# Reshaping a minibinder for a phage endonuclease

The target was an endonuclease, or possibly one domain of it, from an unclassified tailed phage of the class Caudoviricetes. The site ran along the exposed edge of a β-sheet and onto the neighbouring helices.

Target sequence: MKNTILGLDMSTLSSGYSVFNCKKKLVDYGVWKQDKKVLWRDRCINMGNELSKLIDVCSPSLIYCEDTILNGELGGNVQTIKMLSVLQGIVLGVSNVHGVEIEFLMPSAWRRDLGVYDGTREGTKRPMMKYKTIQVVNQIYGLDLFYNLNIPKSVKNQDDIGDAIGIVHSQLFPVENITKQKGMGRKAKTK

Starting minibinder, 63 residues: MREYIFRDRDGDLWILRWRLNPDDGKWRVSIYRESPSGSTFSEYNRLSRRAFRKLFRYLERQA

Predicted starting complex, target first:
């Protein structure tokens, strides 16, 4: 494979990836998991090594990776933010060493581009966003990814894979954002 | 299902499992590694034959 596009939902304990080909078709996906006994810096290194191997086998031209944000969704935990920031730095470094372009995406932006917001406050809760993302991904790509909305932390949940696929899909086939496009003059003002 | 079990130079246990999915002709591969510091698990669900051979060659260098 060459000129593929990678999607990454990176964390220190469980990361998801997706691979799309140059014809915008989903061609692979998977998950990388670390035992919590593994020291967190080593978990970051291991995830970087998994990414480096994936880049070698699929020769991507572009990576979309979810950005780390400082908001209440992470619970404000300084240690968690530190670990994810180090991991994001490793992801950036690995992409640079391989000469692969990478874009970091805000969670709210790519989920909006995916079209999973229903306009309610409950619909903005993290478990609901992951659930709706898996629903869309399963429907579009004919997958059977599992997510139990009543047990958001279940080890059986495949939201890492769902998010990794949704990230790339949102960039390749974004739903129309009426507010954004209206402000950019698609209807009357510019372009 | 095929399986390959080995210990690397550091004594860490590796369990590789792979299967060709007859429905799409793609390879599913799982890689388990265990060391005194803990374990790791990696899963690839739809590798092409070329990607599978590249991954397997990479893993052979660990033995």
């Amino acid at each position: 494979m060459k000129n593929t596009i990678l999607g990454l939902d990176m964390s220190t304990l469980s990361s998801g990836y997706s691979v799309f080909n140059c014809k915008k078709k989903l061609v692979d996906y998977g998950v990388w998991k670390q035992d919590k006994k593994v020291l967190w810096r080593d978990r970051c290194i291991n995830m970087g090594n998994e990414l480096s191997k994936l880049i070698d086998v699929c020769s991507p031209s572009l990576i979309y990776c979810e950005d780390t944000i400082l908001n209440g969704e992470l619970g404000g935990n300084v240690q968690t933010i530190k670990m994810l920031s180090v991991l994001q730095g490793i992801v950036l470094g690995v992409s640079n060493v391989h000469g692969v372009e990478i874009e970091f995406l805000m969670p709210s932006a790519w989920r909006r581009d995916l079209g999973v917001y229903d306009g309610t406050r409950e619909g903005t809760k993290r478990p609901m966003m992951k659930y709706k993302t898996i629903q869309v991904v399963n429907q579009i790509y004919g997958l059977d990814l599992f997510y139990n909305l009543n047990i958001p932390k279940s080890v059986k949940n495949q939201d890492d894979i769902g998010d990794a696929i949704g990230i790339v899909h949102s960039q390749l086939f974004p739903v129309e954002n009426i507010t954004k496009q209206k402000g950019m003059g698609r209807k009357a003002k510019t372009k | 299902m095929r399986e390959y079990i080995f210990r690397d130079r550091d004594g860490d246990l590796w369990i590789l499992r792979w299967r060709l999915n007859p429905d799409d002709g793609k390879w599913r591969v799982s890689i388990y590694r265990e060391s005194p510091s803990g374990s790791t698990f990696s899963e690839y669900n739809r590798l092409s034959r070329r990607a599978f051979r590249k991954l397997f060659r990479y893993l052979e260098r660990q033995a």

Nothing was tested at the bench: all structures and binding effects here were computed.

At the start, the binder's fourth strand paired with the target's backbone at Tyr29, Val31, Lys33 and Asp35, while its helix rested on the target's Lys53 and Val57. A script chose the mutations, building each candidate on the best design so far.

## Candidate 1: p.Ile31Val and p.Ser48Asp

The sequence containing p.Ile31Val and p.Ser48Asp was predicted to bind more tightly. Neither the binder's strand residue 31 nor its loop residue Ser48 had steadily touched the target. Val31 still did not, but Asp48 lay against the target's Met1 and hydrogen-bonded to its backbone. That made the aspartate the likelier contributor, though it was not tried alone. Both mutations were kept.

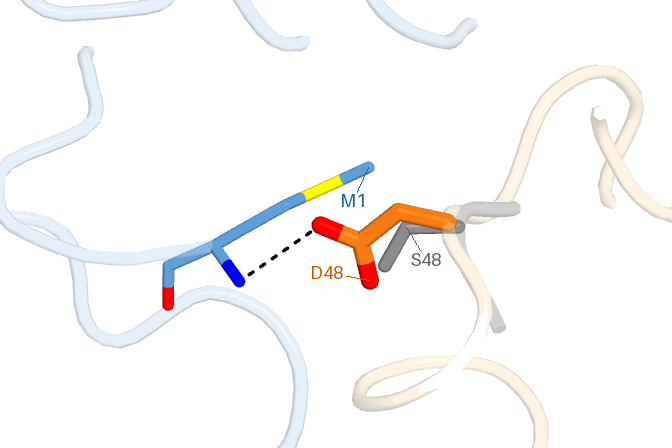
p.Ser48Asp beside the target's Met1, with the old side chain gray, the new one orange and target residues blue. In every panel, a dashed line is a polar contact in that particular model; the description keeps to bonds found in a majority of the models.

## Candidate 2: p.Ser42Ala and p.Lys54Arg

With p.Ser42Ala and p.Lys54Arg applied, binding was presumably reduced. Alanine lacked the hydroxyl with which the binder's strand residue Ser42 had bonded to the target's Glu50. In the binder's helix, Arg54 merely repeated lysine's contacts, touching the target's Val57 and bonding to its Asp56 backbone. The binder's Asp48 also lost its bond to Met1. Neither mutation was kept.

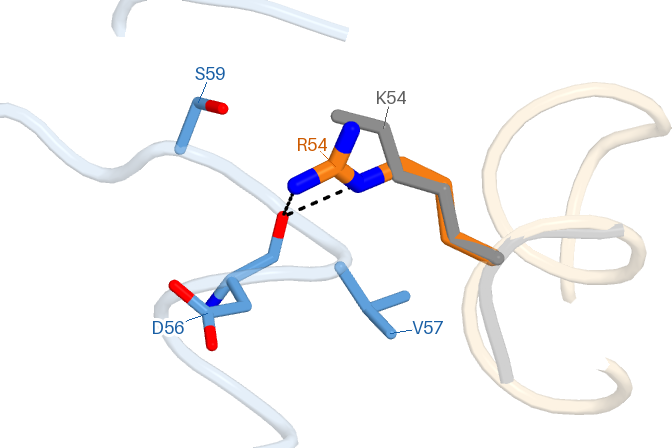
p.Lys54Arg with the target's Asp56, Val57 and Ser59.

## Candidate 3: p.Lys54Arg

The call for p.Lys54Arg alone was that predicted binding went down. Arginine again preserved the charge and the contacts with the target's Asp56 and Val57, and the binder's Ser39 even gained a bond to the target's Asp35. The contacts did not explain the decline. Lysine stayed.

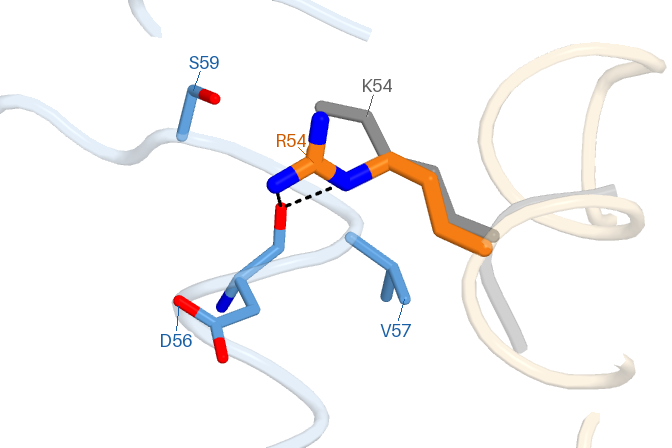
p.Lys54Arg near the target's Asp56, Val57 and Ser59.

## Candidate 4: p.Lys26Leu, p.Arg46Ile and p.Lys54Arg

This sequence was modelled to bind far more loosely. The binder's Lys26, on its third strand, had made no steady contact, whereas its Arg46, ending the fourth, had lain across the target's Val27, Asp28 and Tyr29. The mutant could not be placed reliably, so no single change could be blamed. All were discarded.

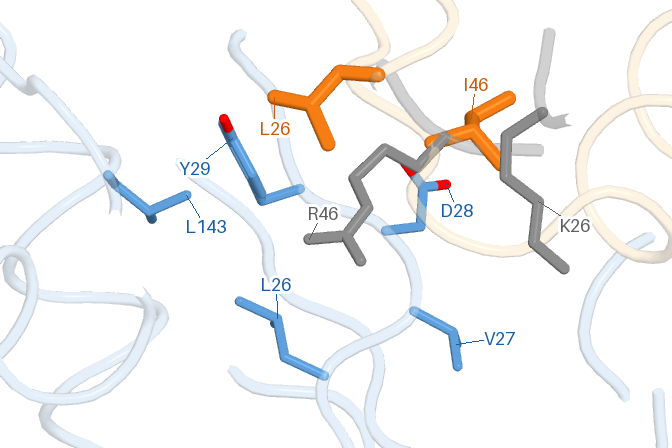
p.Arg46Ile and p.Lys26Leu with the target's Leu26 through Tyr29 and Leu143.

## Candidate 5: p.Ser37Arg, p.Arg46Ile and p.Leu47Ser

With these three applied, predicted binding was enhanced. In a binder loop, position 37 traded a backbone bond with the target's Val38 for a salt bridge to its Asp42. The binder's Ile46 touched only the target's Asp28, less than arginine had. Next door, Leu47 had only grazed the target, but Ser47 bonded to the backbone of the target's Val27 through both main chain and hydroxyl, apparently extending the strand pairing.

The binder's Lys26 and Leu55 also settled against the target's Tyr29 and Lys53, respectively, although its Asp48 lost the Met1 bond. The credit could not be divided, and all three mutations went forward.

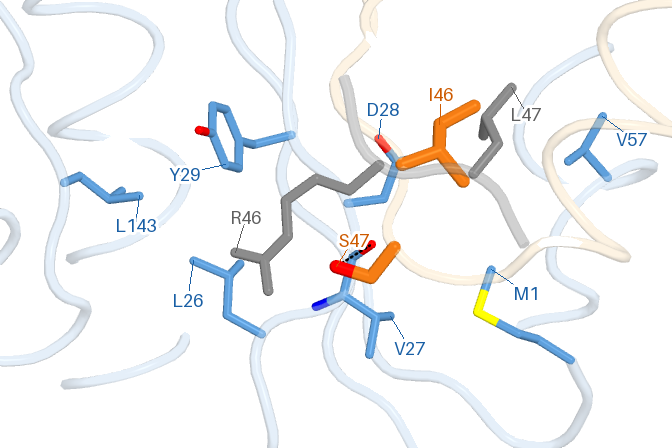
p.Arg46Ile and p.Leu47Ser among target residues including Val27, Asp28 and Tyr29.

## Candidate 6: p.Lys54Arg

On the updated design, the call for p.Lys54Arg was a fall in computed binding. The binder's Lys54 had rested on the target's Val57; arginine did likewise and added a hydrogen bond to that residue's backbone. An extra bond evidently did not guarantee a gain, and lysine remained.

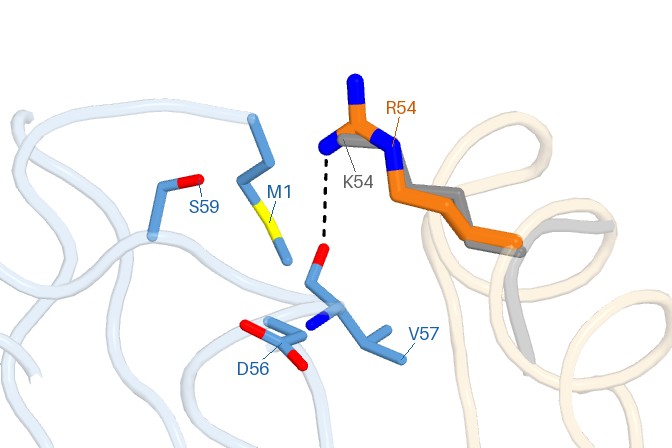
p.Lys54Arg with the target's Met1, Asp56, Val57 and Ser59.

## Candidate 7: p.Ile46Leu

The sequence containing p.Ile46Leu was expected to bind much more loosely. Both isomers sat against the target's Asp28, so the contacts offered no explanation. Isoleucine branches nearer the backbone and favors β-strands more than leucine does, which may have helped steady this strand end. Ile46 was retained.

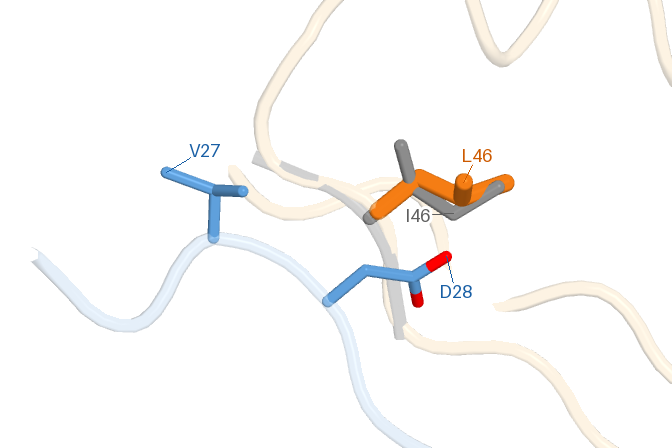
p.Ile46Leu beside the target's Val27 and Asp28.

## Candidate 8: p.Phe41Leu, p.Tyr44Trp and p.Asn45Arg

With this trio applied, binding was presumably greatly reduced. All three sat on the binder's pairing strand. Phe41 had leaned on the target's Lys33, Tyr44 had touched its Tyr17 and Trp32 and bonded to its Glu50, and Asn45 had gripped its Tyr29 backbone. No dependable complex emerged, perhaps because so much of the strand changed together. None was kept.

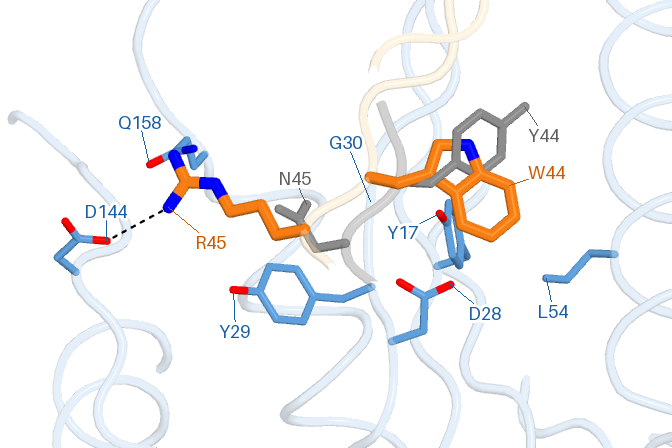
p.Tyr44Trp and p.Asn45Arg among target residues including Tyr17, Asp28, Tyr29 and Gly30.

## Candidate 9: p.Arg2Lys, p.Ser47Leu and p.Lys54Arg

The call for this set was that modelled binding went sharply down. The binder's position 2 stayed clear of the target. Its Leu47 kept the main-chain bond to the target's Val27 and touched Leu26, but lacked serine's hydroxyl bond. Its Arg54 reached the target's Met1 and Val57 backbone, while its Asp48 and Leu55 lost their packing. The missing hydroxyl plausibly mattered, but arginine had already been unfavorable alone. The set was dropped.

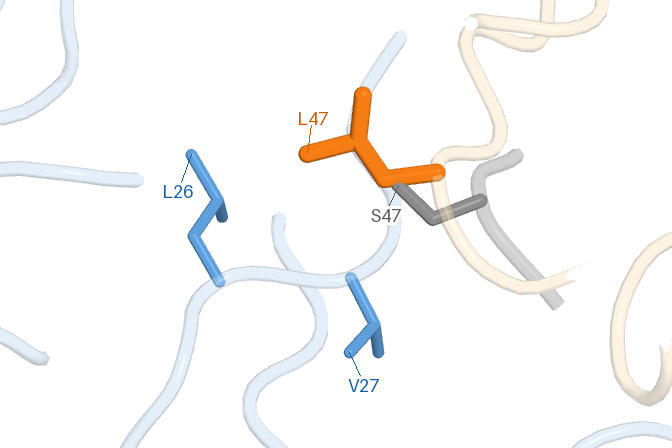
p.Ser47Leu against the target's Leu26 and Val27.

## Candidate 10: p.Phe41Met, p.Ile46Arg and p.Ser47Thr

This sequence was predicted to bind far more loosely. The replaced binder residues had met the target's Lys33, Asp28 and Val27, respectively, spanning most of the paired edge. Although threonine preserved a hydroxyl and Arg46 restored an original residue, the binding arrangement was too uncertain to interpret. The best design so far stood.

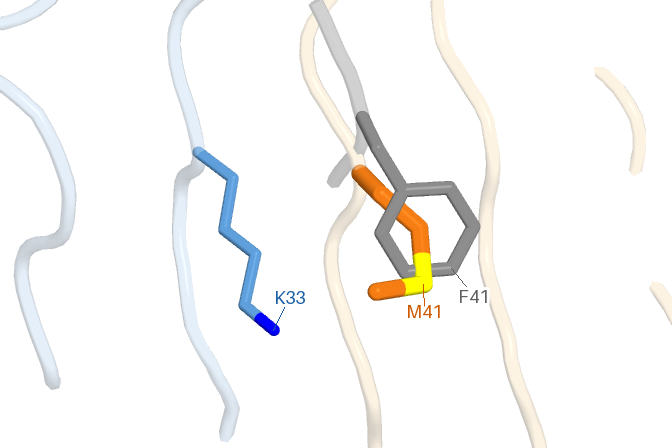
p.Phe41Met beside the target's Lys33.

## Candidate 11: p.Ser39Thr, p.Phe41Leu and p.Lys54Arg

With these applied, expected binding was strongly reduced. The binder's Ser39 and Phe41 had paired with the target's backbone at Asp35 and Lys33, and its Lys54 had touched Val57. Again there was no trustworthy placement, and nothing was kept. Every replacement of Phe41 had ended this way, suggesting its ring mattered, though it never changed alone.

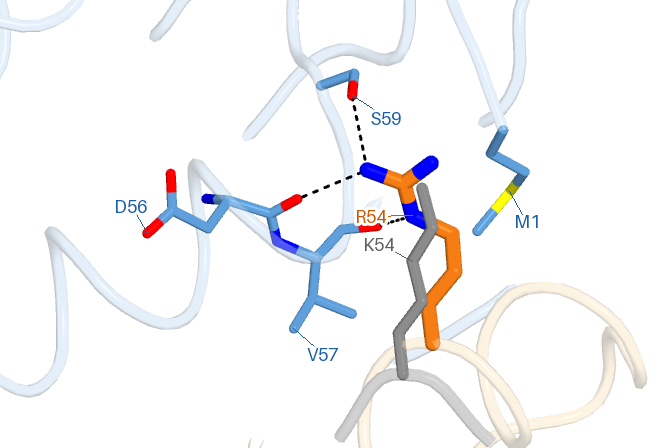
p.Lys54Arg near the target's Met1, Asp56, Val57 and Ser59.

## Candidate 12: p.Gly38Val

The call for p.Gly38Val was a steep drop in predicted binding. The binder's Gly38, in the loop before the pairing strand, had only brushed the target. Valine packed against the target's Asn46, to which the binder's Arg37 gained a backbone bond. Glycine permits backbone angles that valine resists, so strain may have outweighed these contacts. Glycine stayed.

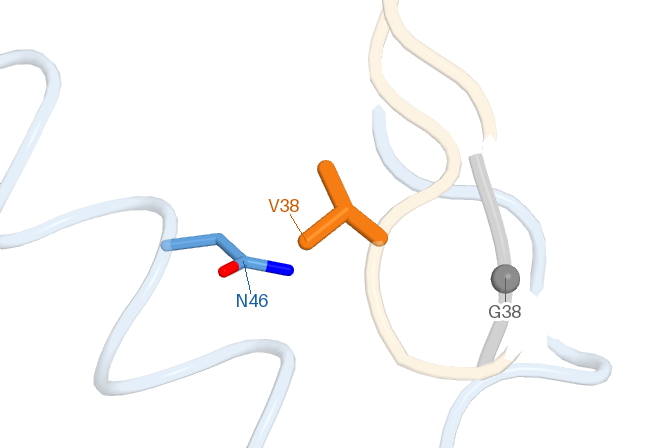
p.Gly38Val near the target's Asn46, with the old binder laid onto the new pose.

## Candidate 13: p.Asn45Phe and p.Leu55Phe

The sequence containing both was computed to bind much more loosely. The binder's Phe45 still paired with and touched the target's Tyr29, but could not supply asparagine's side-chain bond to that backbone. In the binder's helix, Phe55 gave up leucine's contact with the target's Lys53 and only skimmed Val57. The main-chain bond from the binder's Ser47 to the target's Val27 also vanished, suggesting a loosened strand end. Both mutations were rejected.

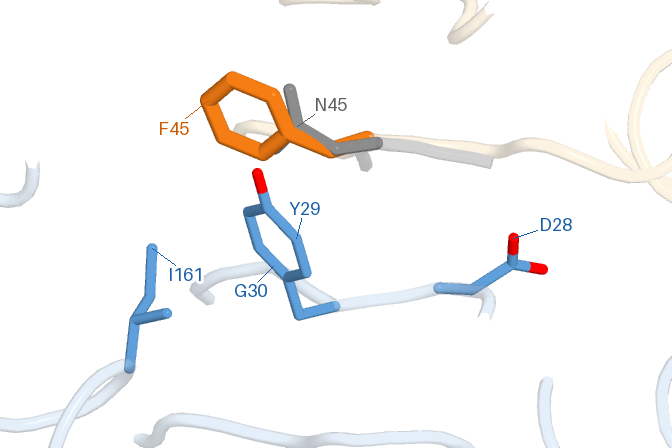
p.Asn45Phe with the target's Asp28, Tyr29, Gly30 and Ile161.

## Candidate 14: p.Ala51Ile

With p.Ala51Ile applied, binding was presumably greatly enhanced. Ala51, in the binder's helix, had scarcely reached the target. Isoleucine packed against the target's Val27 and Cys58, probably filling a hydrophobic gap between sheet and helix.

Elsewhere, the binder's Arg37 settled onto the target's Asp42 and Ile45, and its Lys26 bonded to Tyr29. Some contacts lapsed, including the main-chain bond from the binder's Ser39 to the target's Asp35. Ile51 was carried forward.

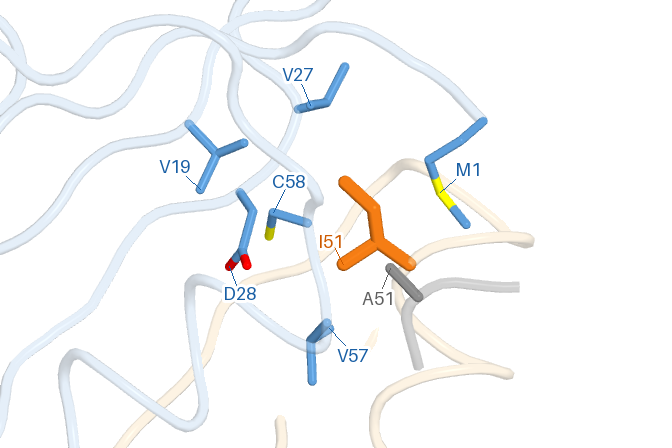
p.Ala51Ile among target residues including Val19, Val27, Val57 and Cys58.

## Candidate 15: p.Asn45Arg

The call for p.Asn45Arg was that predicted binding went down. Like phenylalanine, arginine kept the main-chain pairing and packing with the target's Tyr29 but lost the side-chain bond to its backbone. The binder's Lys26 stopped packing there too, though its Lys54 gained a bond to the target's Met1. Asparagine's short amide seemed the better fit, and it stayed.

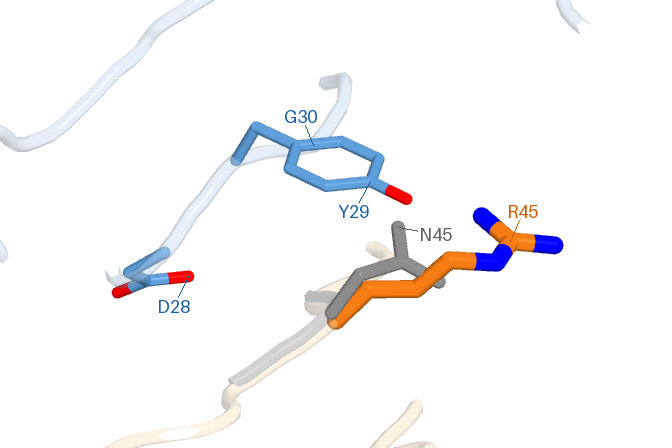
p.Asn45Arg beside the target's Asp28, Tyr29 and Gly30.

## What this target wants

The best design overall was candidate 14, carrying p.Ile31Val, p.Ser37Arg, p.Arg46Ile, p.Leu47Ser, p.Ser48Asp and p.Ala51Ile. It was predicted to bind far better than the start, with a confidently modelled interface.

Final sequence: MREYIFRDRDGDLWILRWRLNPDDGKWRVSVYRESPRGSTFSEYNISDRRIFRKLFRYLERQA

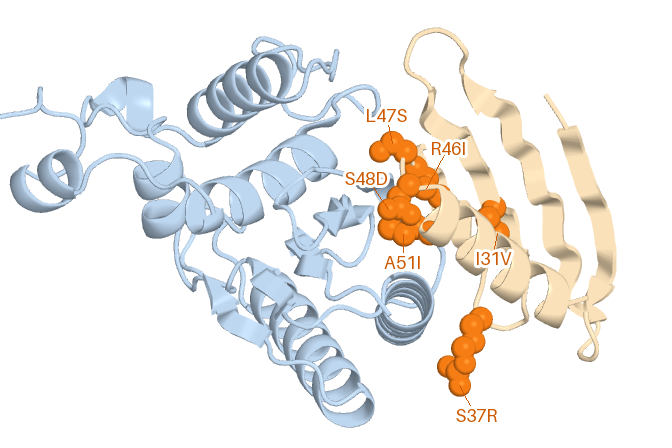
The final complex, with the target pale blue, the binder pale orange and side chains differing from the start as orange spheres.

The predictions favored a binder strand paired with the target's backbone from Val27 to Lys33. Along it, they favored Phe41, hydroxyls at Ser42 and Tyr44 for the target's Glu50, an amide at Asn45 for its Tyr29 backbone, and Ile46 followed by a small, polar Ser47. Beside the strand, the binder's Arg37 complemented the target's Asp42. The clearest single gain came from hydrophobic bulk at binder position 51, against the target's Val27 and Cys58.

In the binder, the predictions argued against valine at 38, arginine at 45 or 54, and leucine at 46, each tried alone. The case for Arg37, Phe41, Ser42, Tyr44 and Ser47 was more tentative, since those positions changed only in combination.